# A nanobody interface on a Fluviicola phosphoinositide-3-kinase regulatory subunit

The target, phosphoinositide-3-kinase regulatory subunit 4 from Fluviicola, or possibly one domain of it: MTTHIQTIYTEDKTPFADTVNSWLEGLGFHVLPFQENDELTEKIDAVVIFHDNHNFDKRTAELRDLFEIHQAPIHKIDLSGTMNVALSHLSLFFDRTKCKDVLFIGSEGIKDHPKMDFFKEKWNL

The starting binder, a 124-residue nanobody: QVQLQESGGGLVQAGGSLRLSCAASGRTSSILVMGWFRQAPGKEREFVATVRLEVGIPVYADFVKGRFTLSRDNAKNMVYLQMNSLKPEDTAVYYCGALVSEDGLFLFGGKRYWGQGTQVTVSS

Co-folded model of the target and the binder:
């Protein structure tokens, strides 16, 4: 139930984006850079946040707060948890929200988290 | 189960062209995504081009820069990669990959299938 998704946005030139862009493009999604402005903020109709046990850097927390004010649906993926469960919950989130333009964010601290290798390895045998 | 067989690799001079083919067989109606990845010696496998079959619009890696075109023939369960203006840095084993939904509903938890790969070597 992800045929509604038209574009996934990630923050331009961040280590998180470098990690997930290849994974998302390998799943066949168009990925574009997010640059904060009123038009794009209004266009984003769902947010997915990757974190490790609720540790958010300042920029990630600022974006979370921005989209909470905008009342966009926000789904959080906790890397301290079980990844198969997290991905099942993500699929349910997309099915429930029918979102088209989604922002994926995560702090710099998670780029090297061992669970991030899960996303780099989904296309390896 | 899904099986993928690549063909069309070979040795070509810089500036030349190759067309890779991938034939899918087995439970092909459950395929959600098809595409091409490549792996050069000592490097990790990297995305080249993919398409979500329900959408039909290919996505390309930045290094492609218009040189490669992904196309498909749904009637024959075939995907192709037309590679033009080849460079020595394109030298790699090229893999056809498919993402298959076992329950039809779950893109992010689907099972991945790979072909055995086809060697592309671009001489300078």
């Amino acid at each position: 139930m992800t045929t509604h998704i038209q574009t996934i946005y990630t923050e331009d030139k961040t280590p998180f984006a470098d990690t997930v862009n290849s994974w998302l493009e390998g799943l066949g999604f168009h990925v574009l850079p997010f640059q904060e402005n009123d038009e794009l903020t209004e266009k984003i109709d769902a947010v997915v946040i990757f974190h490790d046990n609720h540790n958010f850097d300042k920029r990630t927390a600022e974006l979370r707060d921005l989209f909470e004010i905008h009342q966009a649906p926000i789904h959080k993926i906790d890397l301290s948890g079980t990844m198969n469960v997290a991905l099942s919950h993500l699929s349910l989130f997309f099915d429930r929200t029918k979102c088209k333009d989604v922002l994926f964010i995560g702090s710099e601290g998670i780029k090297d988290h061992p669970k991030m290798d899960f996303f780099k390895e989904k296309w390896n045998l | 189960q899904v099986q993928l067989q690549e063909s069309g690799g070979g040795l070509v001079q810089a500036g030349g062209s190759l067309r890779l083919s991938c034939a899918a067989s087995g439970r092909t109606s459950s395929i959600l995504v098809m595409g091409w990845f490549r792996q050069a010696p000592g490097k990790e496998r990297e995305f080249v081009a993919t398409v979500r079959l329900e959408v039909g619009i290919p996505v390309y890696a930045d290094f492609v820069k218009g040189r490669f075109t992904l196309s498909r023939d749904n009637a024959k369960n075939m995907v192709y990669l037309q590679m033009n203006s080849l460079k020595p840095e394109d030298t790699a084993v090229y893999y056809c990959g498919a993402l298959v939904s076992e329950d039809g509903l779950f893109l992010f938890g689907g099972k991945r299938y790979w072909g055995q790969g086809t060697q592309v070597t671009v001489s300078s």

The site includes the target's helix end and adjoining loop at E25 to H30, its N-terminus, a helix bearing L87 to F94, and its C-terminal stretch around W123. Numbering is sequential along each chain, not an antibody scheme, and "position" always refers to the binder.

All structures and binding effects described here are computed, and none is measured. Each round mutates the current lead, initially the starting binder, and is compared with it.

## CDR3 and CDR2 around target F29

Round 1 changes F to H at position 106 in CDR3, where the phenyl ring rests on target S91. The predicted effect is neutral, and the lead is unchanged. Histidine keeps that contact, suggesting that a more polar ring serves equally well here.

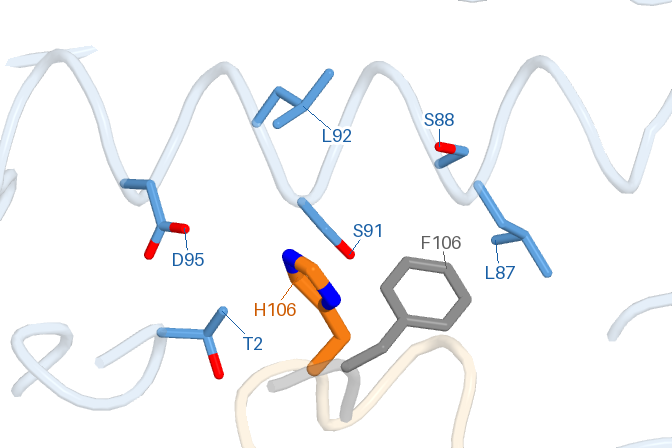
F to H at position 106 near target S91, with the old side chain gray, the new one orange and target residues blue. In every panel, a dashed line is a polar contact in that particular model; the text counts only contacts that most of the models share.

Round 2 changes L to I at position 107, which touches target T2 and F29. The mutation is expected to help and enters the lead. Isoleucine keeps F29 and exchanges T2 for target L27, while binder W114 loses target L125. Branching near the backbone may steady the loop against this hydrophobic patch.

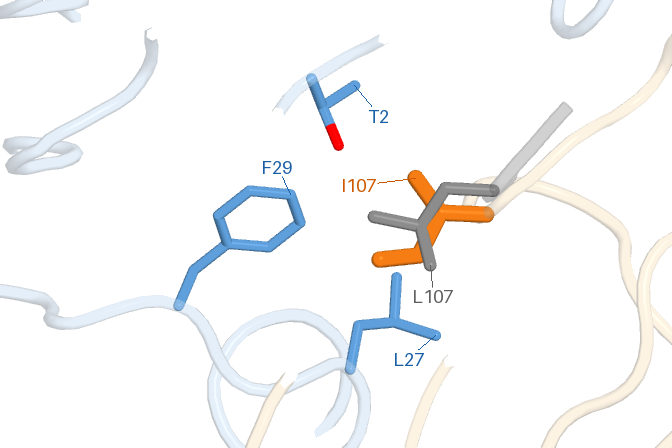
L to I at position 107, with target T2, L27 and F29.

Round 3 tries V to L at position 59 in CDR2, which lies against target E25, G28, F29 and H30. It scores far below the current lead and is dropped. Leucine touches the same residues, so the contacts do not explain the loss, though its extra length may fit poorly.

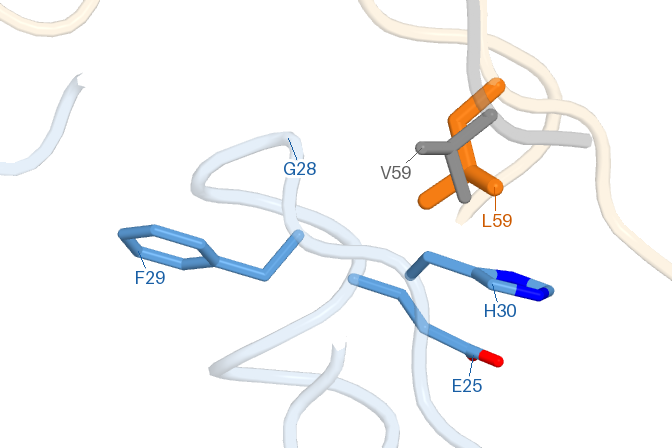
V to L at position 59, with target E25 and G28 to H30.

Round 4 combines L to K at position 99 with G to D at position 104, both in CDR3. The leucine contacts target L27, and the glycine grazes target S88. The predicted effect is negative, and neither is kept. Lysine only brushes target L27, K122 and W123, aspartate finds no lasting partner, and the binder shifts, taking its F106 off target M1 and S91. A charge beside hydrophobic residues may be costly, but either mutation could be responsible.

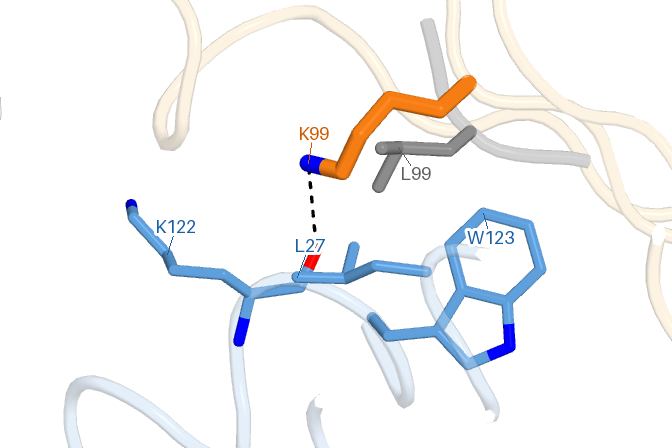
L to K at position 99, with target L27, K122 and W123.

Round 5 makes I to P at position 107, replacing a side chain that touches target L27 and F29. The variant scores about level with the current lead, so isoleucine stays. Proline retains only F29, while binder I57 and P58 gain contacts with target H30. Those gains may compensate, or backbone restraint, which both residues offer, may matter more than reaching L27.

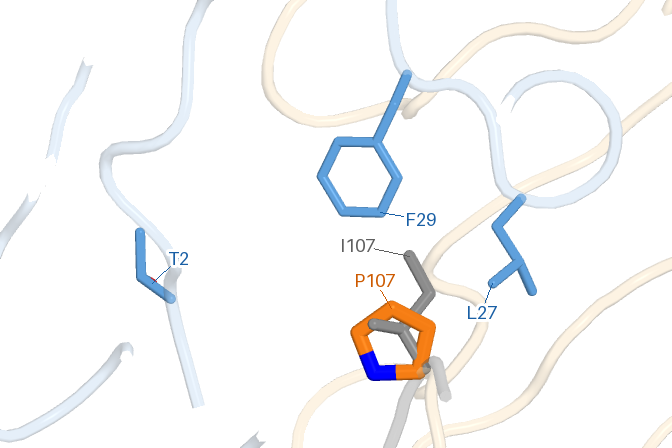
I to P at position 107, with target T2, L27 and F29.

## CDR3 and the target's C-terminal stretch

Round 6 pairs L to G at position 105 with R to Y at position 112. The leucine contacts target N84, L87 and S88, and its backbone hydrogen-bonds to target S91; the arginine lies against target E121 and W123. The pair scores above the current lead and is carried forward. Glycine merely skims target M1, whereas tyrosine meets target W123 and hydrogen-bonds to the backbone of target G26. A ring tipped with a hydroxyl plausibly suits this mixed surface, although loop freedom from glycine could also contribute.

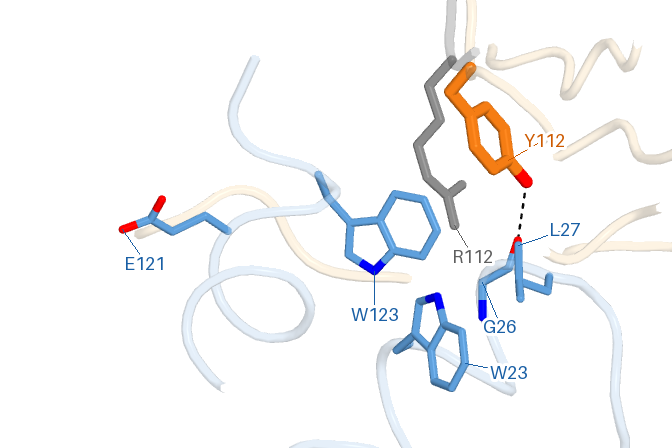
R to Y at position 112, with target G26, W123 and nearby residues.

## CDR1 and CDR2 beside target L27 and G28

Round 7 introduces V to Y at position 33 in CDR1, where valine touches target L27. This is expected to hurt severely and is discarded. The variant cannot be placed reliably on the target, possibly because the ring overfills a space suited to valine.

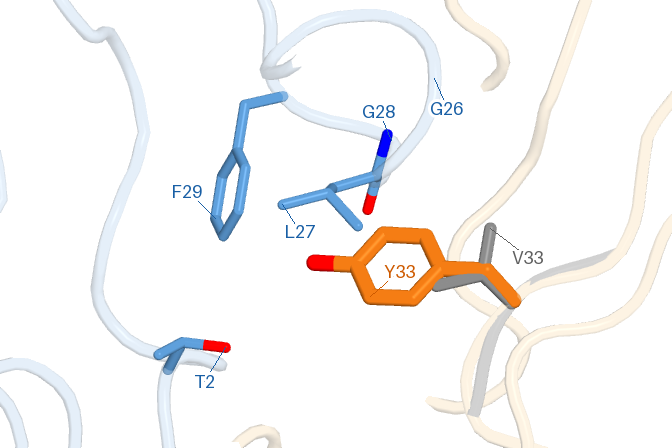
V to Y at position 33, overlaid on the earlier design's pose, with target T2 and G26 to F29.

Round 8 changes R to K at position 52 in CDR2. Arginine lies along target G28 and F29 and hydrogen-bonds to the backbone of target I5 and G28. Lysine scores below the current lead and is not adopted. It preserves the packing and the charge but loses the hydrogen bonds, suggesting that arginine's broad guanidinium group is needed to bridge the backbone carbonyls.

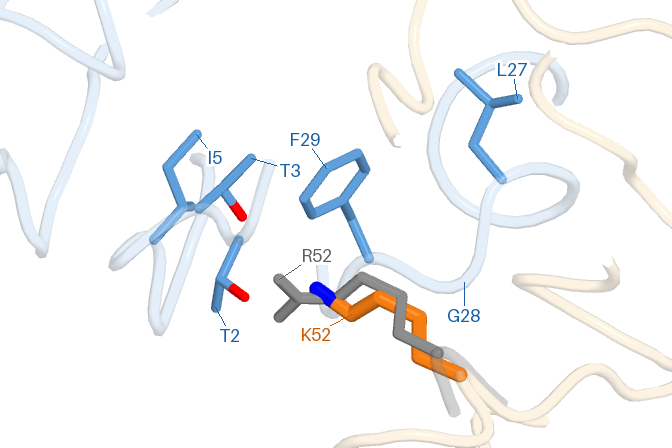
R to K at position 52, with target I5, G28, F29 and their neighbors.

Round 9 tries R to F at position 52, replacing the same link to target I5 and G28. The predicted effect is strongly negative, and arginine remains. No dependable binding arrangement emerges, consistent with a rigid ring that cannot donate those hydrogen bonds.

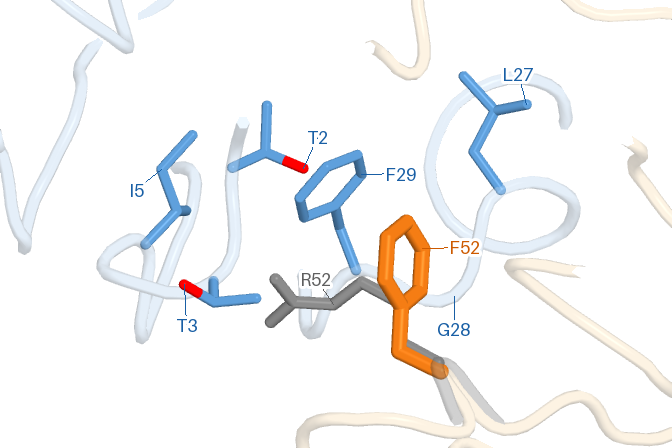
R to F at position 52, overlaid on the earlier design's pose, with target I5, G28 and F29.

## CDR3 from target L87 to W123

Round 10 changes G to L at position 109, which has only slight contact with target S91. The predicted effect is positive, and this becomes the current lead. Leucine reaches target L87, probably covering hydrophobic surface that glycine leaves open. Elsewhere, binder E44 gains a salt bridge to target K120 and binder F108 reaches target L24, while binder F37 and R45 leave target W123, so the benefit may not be purely local.

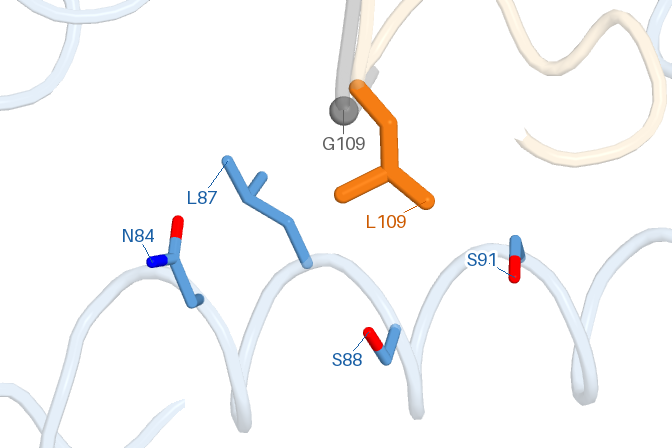
G to L at position 109, with target N84, L87, S88 and S91.

Round 11 makes F to N at position 108. The ring nestles among target T2, L24, L27, F29, L90, F94 and F104, and its backbone hydrogen-bonds to target W123. The variant scores far below the current lead and is set aside. Asparagine touches only target S91, the binder moves, and its R52 loses the bonds to target I5 and G28. The phenylalanine appears to be a hydrophobic anchor that a small amide cannot replace.

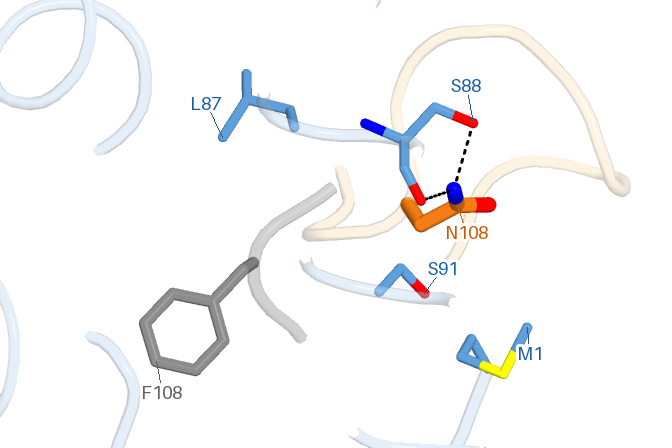
F to N at position 108, with the old binder overlaid on the new pose and target M1, L87, S88 and S91.

Round 12 combines G to A at position 110 with Y to R at position 112. The glycine skims target K122 and W123. The tyrosine contacts target G26, N124 and L125, with hydrogen bonds to G26 and, through its own backbone, to target W123 and N124. The pair is expected to hurt and is not retained. Alanine grazes W123, arginine makes just a backbone hydrogen bond with L125, and the salt bridge to target K120 disappears. Together with round 6, this hints that tyrosine is preferable, although neither round isolates it.

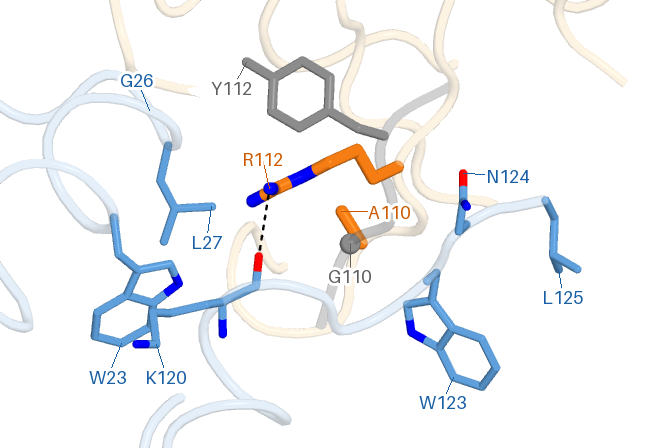
Y to R at position 112 and G to A at position 110, with target G26 and W123 to L125.

Round 13 changes L to I at position 99, next to target L27. It scores below the current lead, so leucine stays. Isoleucine still touches L27, but binder E44 loses target K120 and binder F108 trades target L24 for W23. The different branching may disturb the surrounding fit.

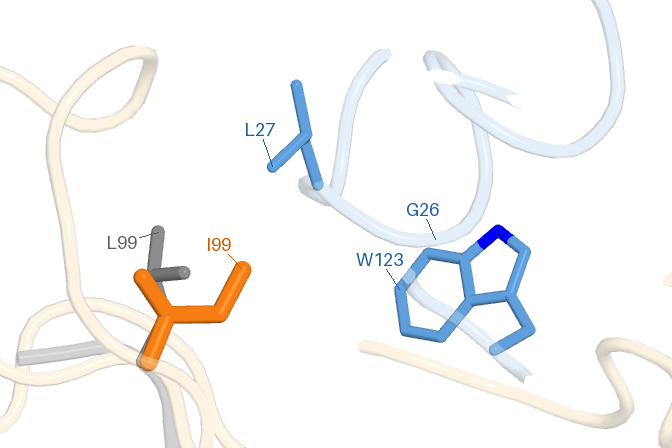
L to I at position 99, with target G26, L27 and W123.

## CDR2 along the target's backbone

Round 14 tries R to Y at position 52, where arginine now hydrogen-bonds to the backbone of target T2, I5 and G28. This is expected to hurt greatly, and the lead stands. The modelled placement becomes unreliable. As with lysine and phenylalanine, the likely problem is failure to reproduce arginine's hydrogen-bond network.

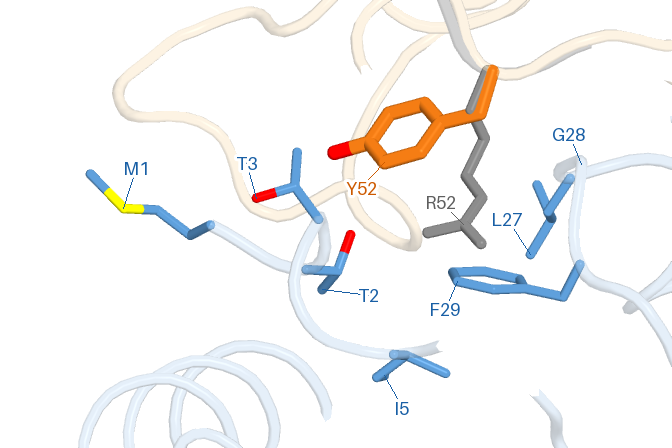
R to Y at position 52, overlaid on the earlier design's pose, with target T2, I5, G28 and F29.

Round 15 makes V to A at position 55, which lightly touches target T3. The predicted effect is negative, and valine is kept. Alanine has no persistent contact with the target. So small a loss hardly explains the result, and valine may also support the loop's shape.

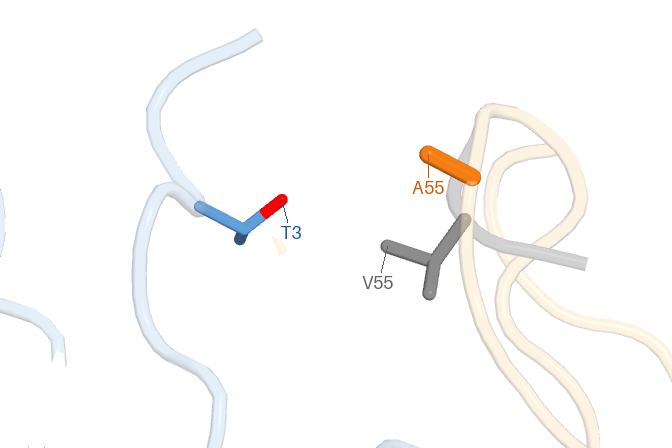
V to A at position 55, with target T3.

Round 16 changes T to I at position 50. Threonine sits against target G26 and hydrogen-bonds to the backbone of target E25. Isoleucine scores far below the current lead and is dropped. It touches target G26 and G28, but the hydrogen bond is gone, as is the salt bridge to target K120. A carbonyl at the helix end is probably left covered without a partner.

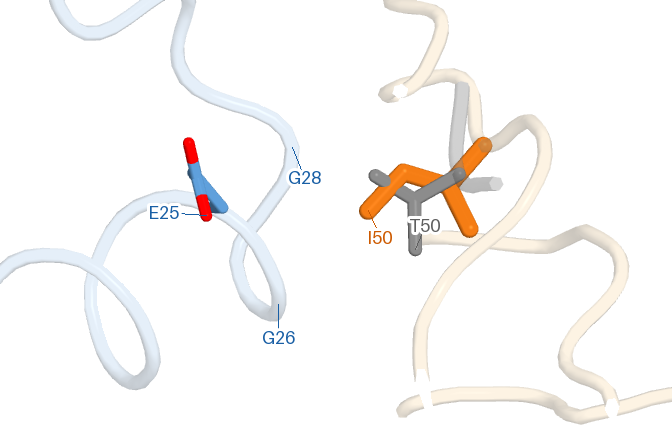
T to I at position 50, with target E25, G26 and G28.

## The assembled interface

The best design comes from round 10 and carries L to G at position 105, L to I at position 107, G to L at position 109 and R to Y at position 112. It scores far above the starting binder, and its interface is predicted with confidence.

Its sequence: QVQLQESGGGLVQAGGSLRLSCAASGRTSSILVMGWFRQAPGKEREFVATVRLEVGIPVYADFVKGRFTLSRDNAKNMVYLQMNSLKPEDTAVYYCGALVSEDGGFIFLGKYYWGQGTQVTVSS

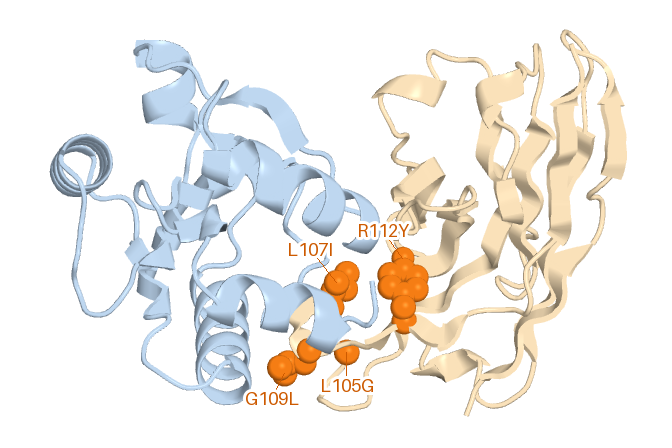
The whole final complex, with the target pale blue, the binder pale orange and side chains that differ from the start as orange spheres.

The predictions favor a hydrophobic CDR3 anchor combined with hydrogen bonds from CDR2 to the target's backbone. Binder F108 fills the pocket around target L27, F29, L90 and F94, while binder R52 and T50 supply a guanidinium and a hydroxyl to nearby carbonyls. Around these, the favored choices are isoleucine or proline at position 107, leucine at positions 99 and 109, and valine at positions 33, 55 and 59. Tyrosine at position 112 with glycine at position 105 is supported as a pair, and position 106 tolerates histidine when tested in the starting design.

The predictions argue against a small polar residue at position 108, replacing the hydrogen-bond donors at positions 50 and 52, enlarging positions 33 or 59, and adding charges at positions 99 and 104 together. Even exchanges among similar hydrophobic residues can be costly, so shape appears to matter alongside chemistry.